# Nanobody replacements against a Staphylococcus pseudintermedius DUF3168 protein

The surface covered by the nanobody consisted mainly of strands and adjoining loops of the target, a DUF3168 domain-containing protein from Staphylococcus pseudintermedius. All structures and binding effects described here were computed by a model, not measured in a laboratory.

Target sequence: MLSPQLQIYNYVFKKLQGYGASVIGVKDIKRTIPYPFYMVQRSQNTKSHETLDMYSGNISLMIHLYSLADDELKHDKYLRIADKIVSSPFNLDGYQVVTLSVDFKTLIDNTTNACLLHSVLTVEFKVY

Starting nanobody: EVQLVESGGGLVQPGGSLRLSCTASGMISNILMMGWYRQAPGNQRELAATIFSNGLINYADSVKGRFTISRDKNTVYLQMNSLKPEDTAVYYCHLIRSVSPDYVGLYWGQGTQVTVSS

Computed backbone of the complex, before any changes:
Amino acid sequence: MLSPQLQIYNYVFKKLQGYGASVIGVKDIKRTIPYPFYMVQRSQNTKSHETLDMYSGNISLMIHLYSLADDELKHDKYLRIADKIVSSPFNLDGYQVVTLSVDFKTLIDNTTNACLLHSVLTVEFKVY
Amino acid sequence: EVQLVESGGGLVQPGGSLRLSCTASGMISNILMMGWYRQAPGNQRELAATIFSNGLINYADSVKGRFTISRDKNTVYLQMNSLKPEDTAVYYCHLIRSVSPDYVGLYWGQGTQVTVSS
């Protein structure tokens, strides 16, 4: 049975893949990815207890979304998709999960050869 | 072609420290993210720490408070303190760069072994 952290990561990663934007993960062997794309990362949280098949605590997830800055409508669409996925109920194997919060931040990133919209969804889950 | 060269791995006792470094070689500009992932035998590769071009930093829960990521130009560092046996893994450098205005490139290093053992 996979950890609740990995189950949440796999669920979100798989759901995001269903909508046409690329999704970058730890097993992505592709060398080039077009904009827009998501990147899903576990974010800081404190693992409370994981002993003898028992777990309770908070799990954090970050979803990054990058788009070309002039593609604002598509960026907004994909941001709303990510929000819907993490805000909707879903099931884990051996655990119950509820979404506690979803925080959004959008920045312009002009540090490279492209002007980009960079949004970060910071999602907190409670796992039982 | 971008090449990532890791260094700083080794054998250390529990409670010890190591500092990993990774330098991106070649004509490297437009880096969006550099970071470290790790893979223990029999496990999937997992995030350890990443640092983004806008200064955002993300740590895995299991390393928060013990590891510190930093970047200086084309080099990323991972200061690993209070090491535990469960930190034993191959640590991989990872880089995302904007190759053109239309797409990014993804790159992995070959890995450096960290072993935490009595």

Residues are numbered sequentially along each chain, without an antibody scheme. Every replacement was made in the binder, starting from the running best.

## Round 1: M33->L and L106->Q

In CDR1, M33 grazed target M39; in CDR3, L106 packed against target I24, D28 and I33 and bonded backbone to backbone with R31. The model suggested that the pair raised affinity, and it became the running best.

L33 packed against M39, while Q106 kept the R31 bond and hydrogen-bonded to the backbone of D28. Closer nonpolar packing or an amide suited to exposed backbone could explain the gain.

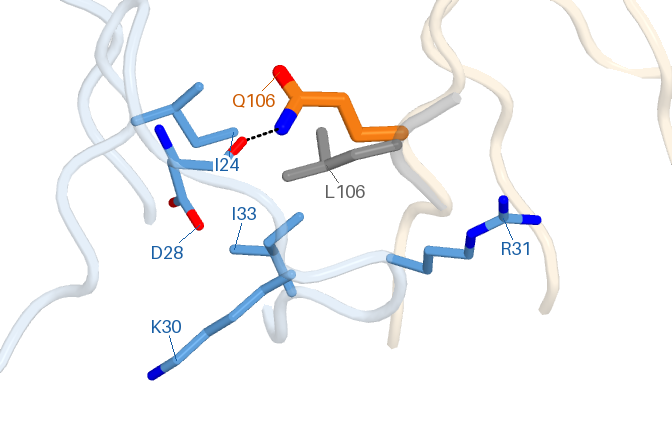
L106->Q beside target D28, R31 and I33, with the old side chain gray, the new one orange and target residues blue. The close-ups each come from a single predicted structure, whose polar contacts are dashed; only those that persist from model to model count as bonds in the text.

## Round 2: N54->M and D102->F

N54 in CDR2 touched target D109 and hydrogen-bonded to H118; D102 in CDR3 paired with the backbone of target Y35. The variant was predicted to keep its affinity and was not retained.

M54 traded the H118 bond for packing on I108, D109 and T111, perhaps an even exchange. F102 preserved the backbone pairing.

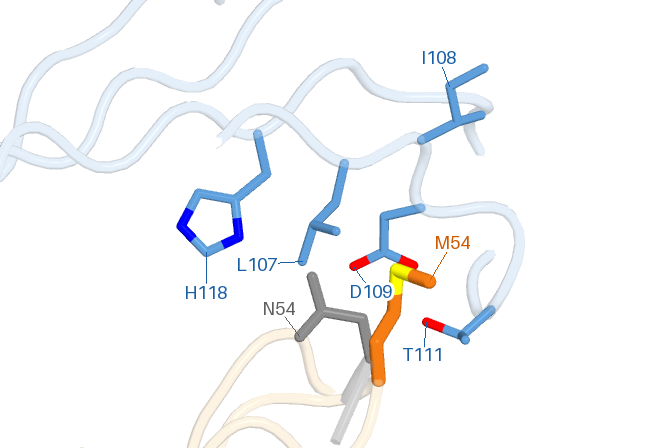
N54->M near target I108, D109, T111 and H118.

## Round 3: S53->G and V104->Q

S53 in CDR2 hydrogen-bonded to target D109 and T111. V104 in CDR3 paired with the backbone of target I33 and packed against I33, Y35 and F37. The modelled interface was far less stable, and both replacements were discarded.

No reliable binding arrangement emerged. Losing the hydroxyl or placing an amide in a hydrophobic patch could have been responsible.

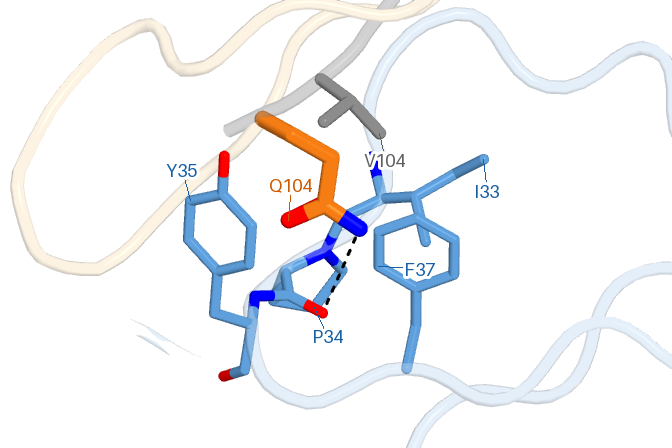
V104->Q with target I33, Y35 and F37.

## Round 4: N54->K, D102->K and Q106->E

N54 bonded to target H118, D102 to the Y35 backbone, and Q106 to the D28 and R31 backbones. For this binder, the combination was predicted to be binding-neutral, leaving the running best unchanged.

K54 packed on D109 and T111 without a salt bridge, and K102 still paired with Y35. E106 kept only the R31 bond, consistent with a carboxylate being unable to donate hydrogen bonds.

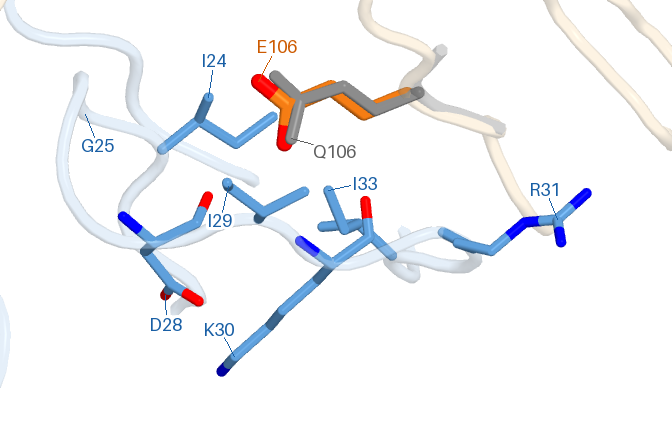
Q106->E beside target D28, K30 and R31.

## Round 5: S53->E and Y59->H

S53 bonded to target D109 and T111, whereas Y59 in CDR2 only brushed target S43. The replacements compromised predicted affinity and were dropped.

E53 rested on T111 without either hydrogen bond, and H59 made no lasting contact. Exchanging a donor for an acid near D109 was the likelier cause.

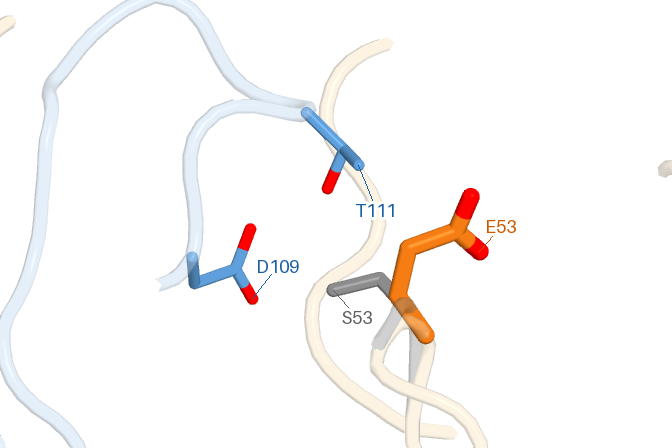
E53 from the S53->E replacement, with target D109 and T111.

## Round 6: N54->D and D102->R

N54 contacted target D109 and H118, and D102 paired with the Y35 backbone. The model suggested higher affinity than before, making this the running best.

D54 kept the H118 bond and added packing on L107, while R102 preserved the backbone pairing. Aspartate may have been a better acceptor for the histidine despite the like charge of D109, although neither replacement was tested alone.

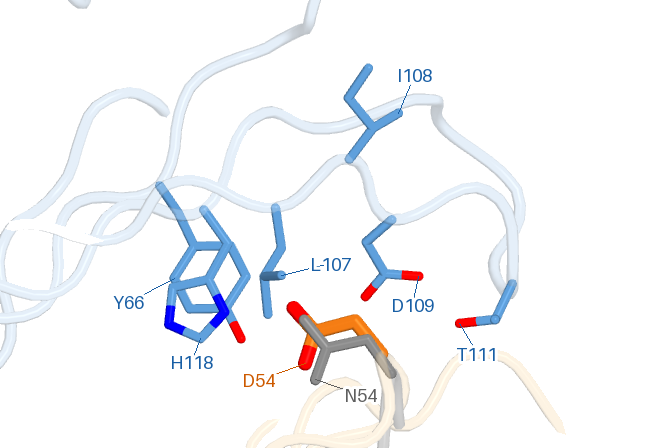
N54->D among target L107, D109 and H118.

## Round 7: L33->I, L56->I and Y103->W

L33 packed on target M39, L56 in CDR2 skimmed the strands around L107, and Y103 in CDR3 lay against target I33 and P34. The variant kept its predicted affinity and was set aside.

The new I33 reached target M39 and Y66, I56 packed on L107, and W103 lay against T32 and P34. These conservative replacements apparently redistributed packing without improving it.

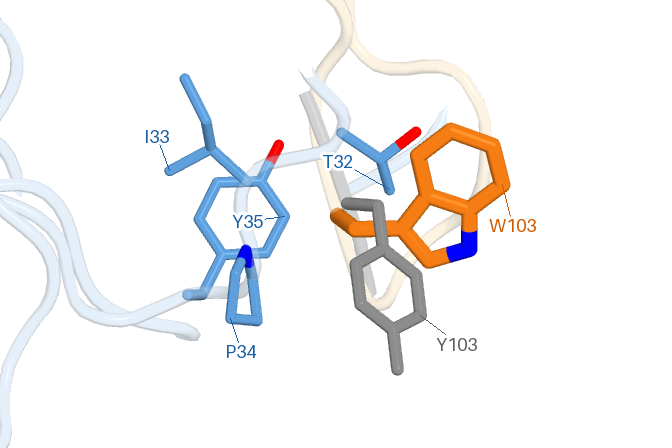
Y103->W beside target T32, I33 and P34.

## Round 8: L32->D, S100->P and Y107->H

L32 in CDR1 packed against target Y66 and L116. In CDR3, S100 grazed target N113 and Y107 had no steady partner. The modelled interface was much less stable, so the running best stood.

The binder adopted a different pose, with D32 salt-bridged to target K14 and neither P100 nor H107 in steady contact. Charging a hydrophobic contact plausibly disfavored the original site, though proline may also have distorted CDR3.

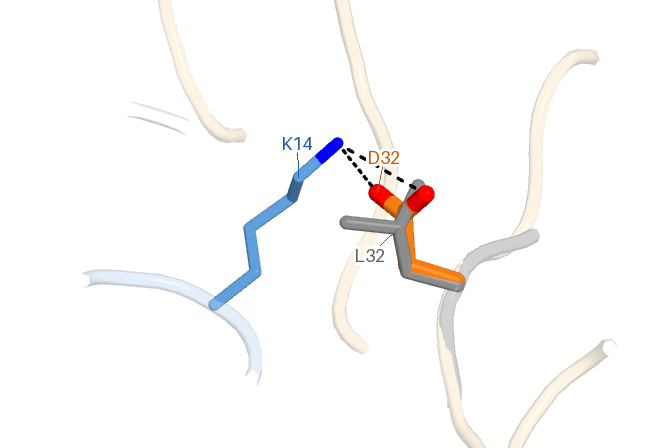
L32->D and target K14, with the earlier binder superimposed on the variant.

## Round 9: N58->V, P101->R and G105->E

N58 in CDR2 bonded to target Q41 and H64 and packed on M62. In CDR3, P101 brushed target Y35, L68, N113 and A114, and G105 brushed R31. The trio was predicted to help binding and became the running best.

V58 kept only the M62 packing, R101 packed on L68 and salt-bridged to D70, and E105 lay against R31. Backbone bonds also formed from binder S98 and V99 to target N113, and from Q106 to K30. CDR3 may have seated better overall, but no single replacement could be credited.

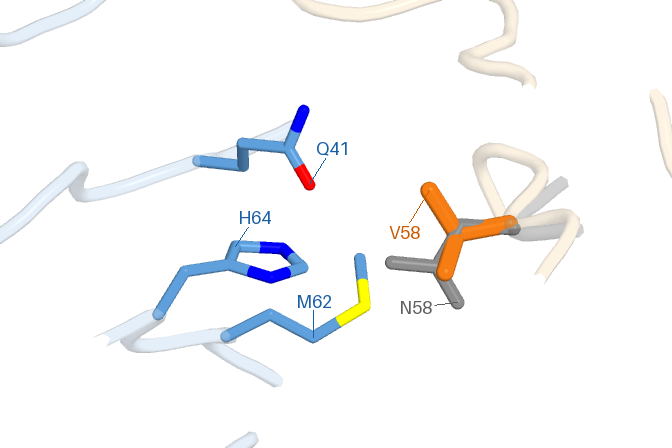
N58->V near target Q41, M62 and H64.

## Round 10: D54->G and Q106->E

D54 contacted target L107, D109 and H118; Q106 bonded to the D28, K30 and R31 backbones and packed on I33. The replacements compromised computed affinity and were not kept.

G54 made only a backbone bond to D109, and E106 only one to R31. Since E106 had been tolerated in round 4, the cost may have come from glycine or from losing the more extensive contacts Q106 now made.

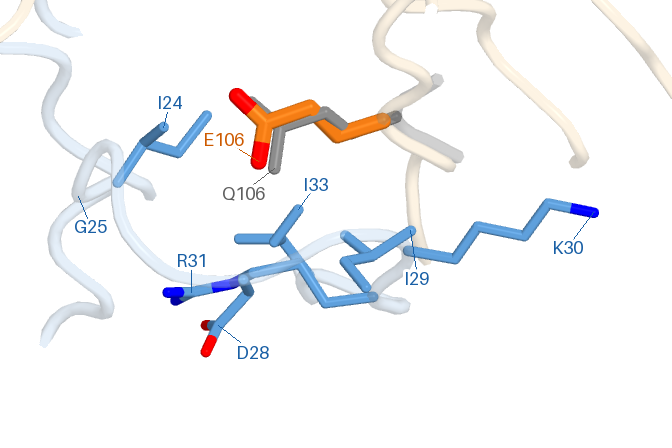
Q106->E with target D28, K30, R31 and I33.

## Round 11: S53->R and R102->F

S53 bonded to target D109 and T111, and R102 to the Y35 backbone. The model suggested that affinity stayed where it was, and the running best remained.

R53 salt-bridged to D109 and bonded to the N110 backbone, plausibly substituting for serine's hydrogen bonds. F102 again paired with Y35.

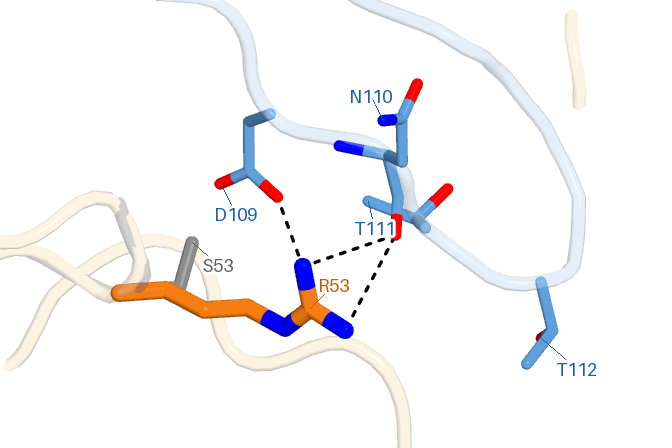
S53->R beside target D109, N110 and T111.

## Round 12: R101->K and R102->K

R101 engaged target L68 and D70, while R102 paired with Y35. The variant was predicted to retain its affinity and was not adopted.

K102 kept the pairing, but K101 made only glancing contacts. The D70 salt bridge therefore seemed dispensable, at least with positive charge preserved.

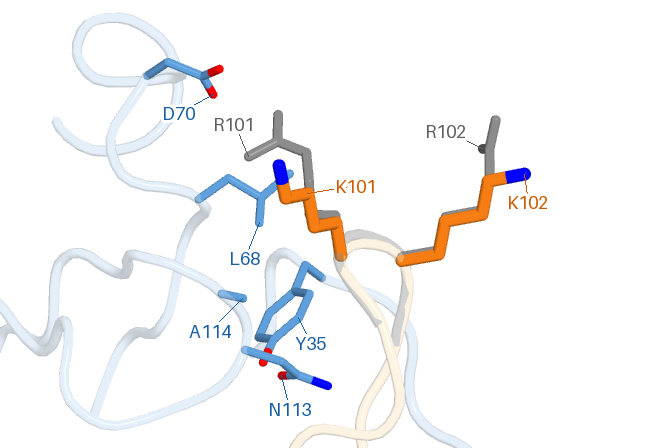
R101->K and R102->K near target Y35, L68 and D70.

## Round 13: I31->V and R102->S

I31 in CDR1 grazed target T112, and R102 paired with Y35. The modelled interface was about as stable as before, and nothing was carried forward.

V31 and S102 reproduced those contacts. Position 102 apparently worked through its backbone, whatever the size or charge of the side chains tried.

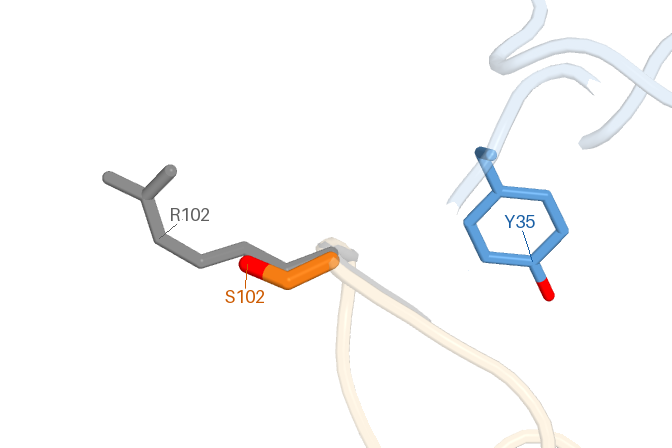
R102->S beside target Y35.

## Round 14: T50->P and R101->N

T50 in CDR2 hydrogen-bonded to target Q41, and R101 engaged L68 and D70. The pair was predicted to hinder binding severely and was discarded.

Both new residues made only faint contact, and binder R45 and E46 lost their bonds to target R42 and Q44. Because round 12 had tolerated losing the salt bridge, proline, which lacks a hydroxyl and can distort strands, was the stronger suspect.

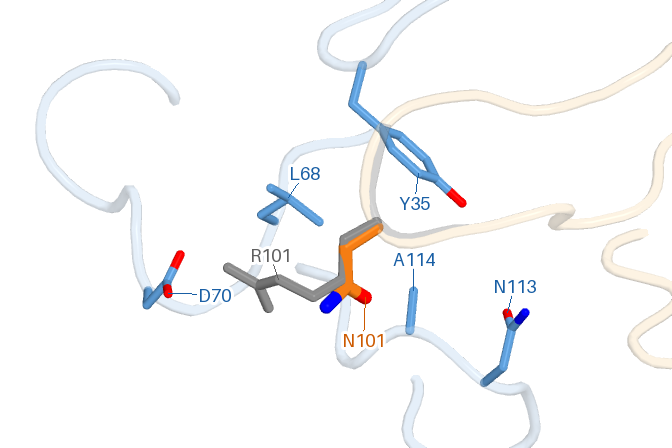
R101->N near target L68 and D70.

## Round 15: F52->Y, S98->G and Y107->A

F52 in CDR2 packed on target M39, H64 and H118. In CDR3, S98 bonded to target Y35 and N113, and Y107 lay against R31. The replacements compromised predicted affinity and were dropped.

Y52 kept its packing and added bonds to Q41 and H64, but G98 lost its bonds and A107 its contact. Those losses, with several framework bonds, probably outweighed the additions.

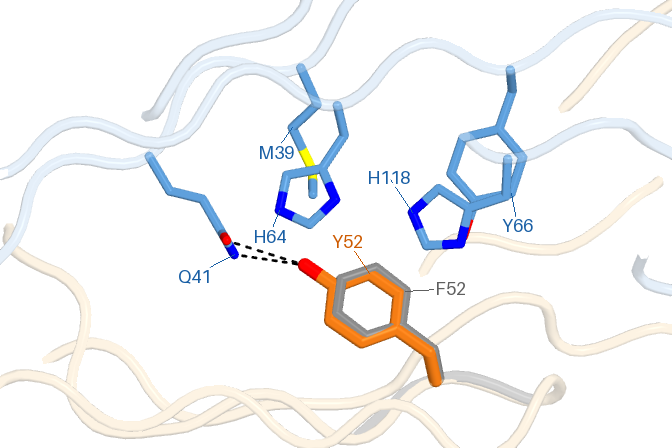
F52->Y among target M39, Q41, H64 and H118.

## Round 16: L33->V and S53->L

L33 packed on target M39, and S53 bonded to D109 and T111. The model suggested lower affinity, so the running best was kept.

V33 only brushed M39 and Y66, and L53 only T111. Valine was probably too short, while leucine offered no polar partner for D109.

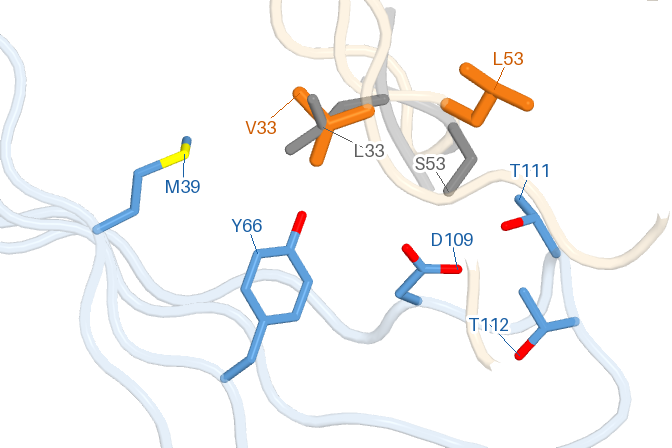
S53->L and L33->V with target M39, Y66, D109 and T111.

## Round 17: N30->V, L33->R and S53->T

N30 in CDR1 packed on target T112 and N113 and bonded to the latter's backbone. L33 contacted M39, and S53 bonded to D109 and T111. The variant lost much of its predicted affinity and was set aside.

V30 touched only T112, T53 bonded only to T111, and R33 still packed on M39. The missing hydrogen bonds and a charge beside methionine may all have contributed.

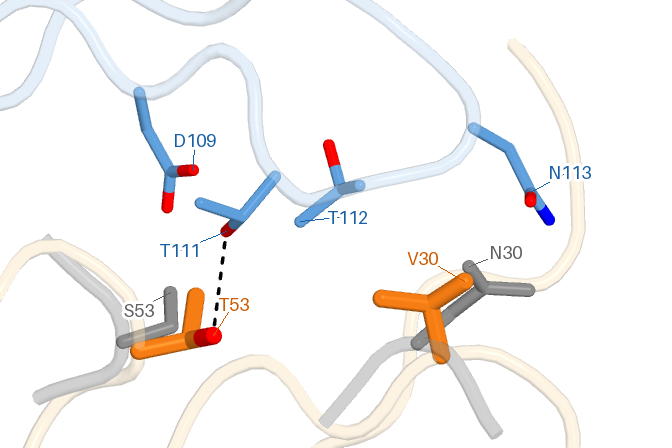
N30->V and S53->T beside target D109, T111, T112 and N113.

## Round 18: S98->N, R101->S and Q106->E

S98 bonded to target Y35 and N113, R101 engaged L68 and D70, and Q106 bonded to the D28, K30 and R31 backbones. The modelled interface was less stable, and the variant was not retained.

N98 still bonded to Y35 and N113 but lost its backbone bond, S101 made only slight contact, and E106 kept just one bond to R31. The cost plausibly reflected these accumulated losses.

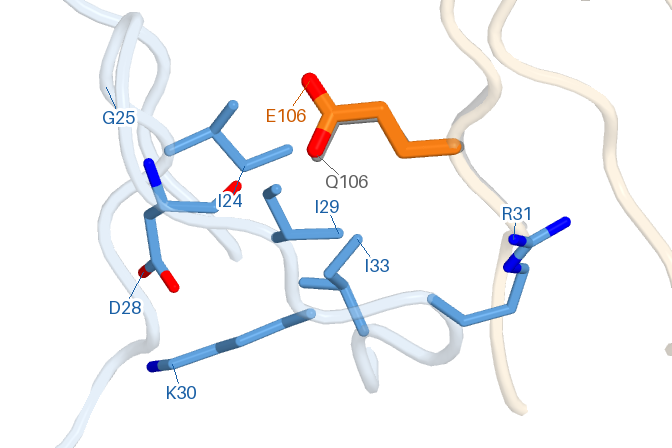
Q106->E near target D28, K30 and R31.

## The final design

The best design came from round 9 and carried M33->L, N54->D, N58->V, P101->R, D102->R, G105->E and L106->Q. Its interface was modelled with confidence, and its predicted binding was far better than that of the starting nanobody.

Final nanobody: EVQLVESGGGLVQPGGSLRLSCTASGMISNILLMGWYRQAPGNQRELAATIFSDGLIVYADSVKGRFTISRDKNTVYLQMNSLKPEDTAVYYCHLIRSVSRRYVEQYWGQGTQVTVSS

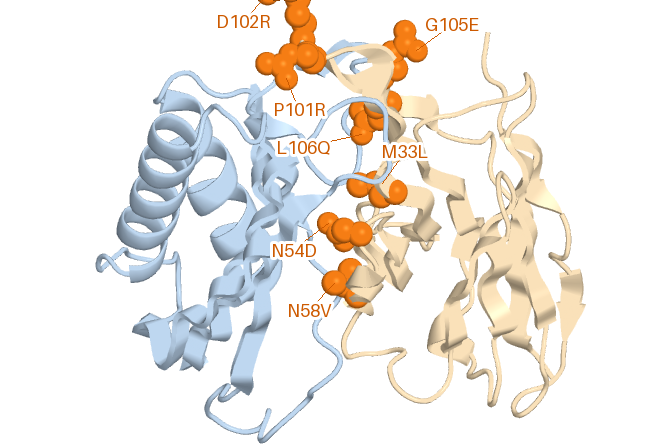
The final complex, with the target pale blue, the binder pale orange and side chains differing from the start as orange spheres.

## What the predictions favored

Because replacements were always combined, these preferences are inferences. The predictions favored hydrophobic binder side chains on the target's strands: L32 against L116, leucine or isoleucine at 33 against M39, F52 against M39, H64 and H118, and V104 against I33, Y35 and F37.

Around these, they favored polar partners: binder T50 for target Q41, D54 for H118, N30 and S98 for N113, and Q106 for the backbone of the D28 to R31 loop. Position 53 seemed to need a donor that reached D109, as serine and arginine did. Arginine or lysine suited 101, while 102 tolerated varied side chains. V58 and E105 belonged to an improved combination but were not varied further.

Features to avoid, judging from the weaker predictions, were charge at 32 or 33, glutamine at 104, proline at 50, glycine at 53, 54 or 98, and any replacement at 53 that gave up the polar contact with target D109.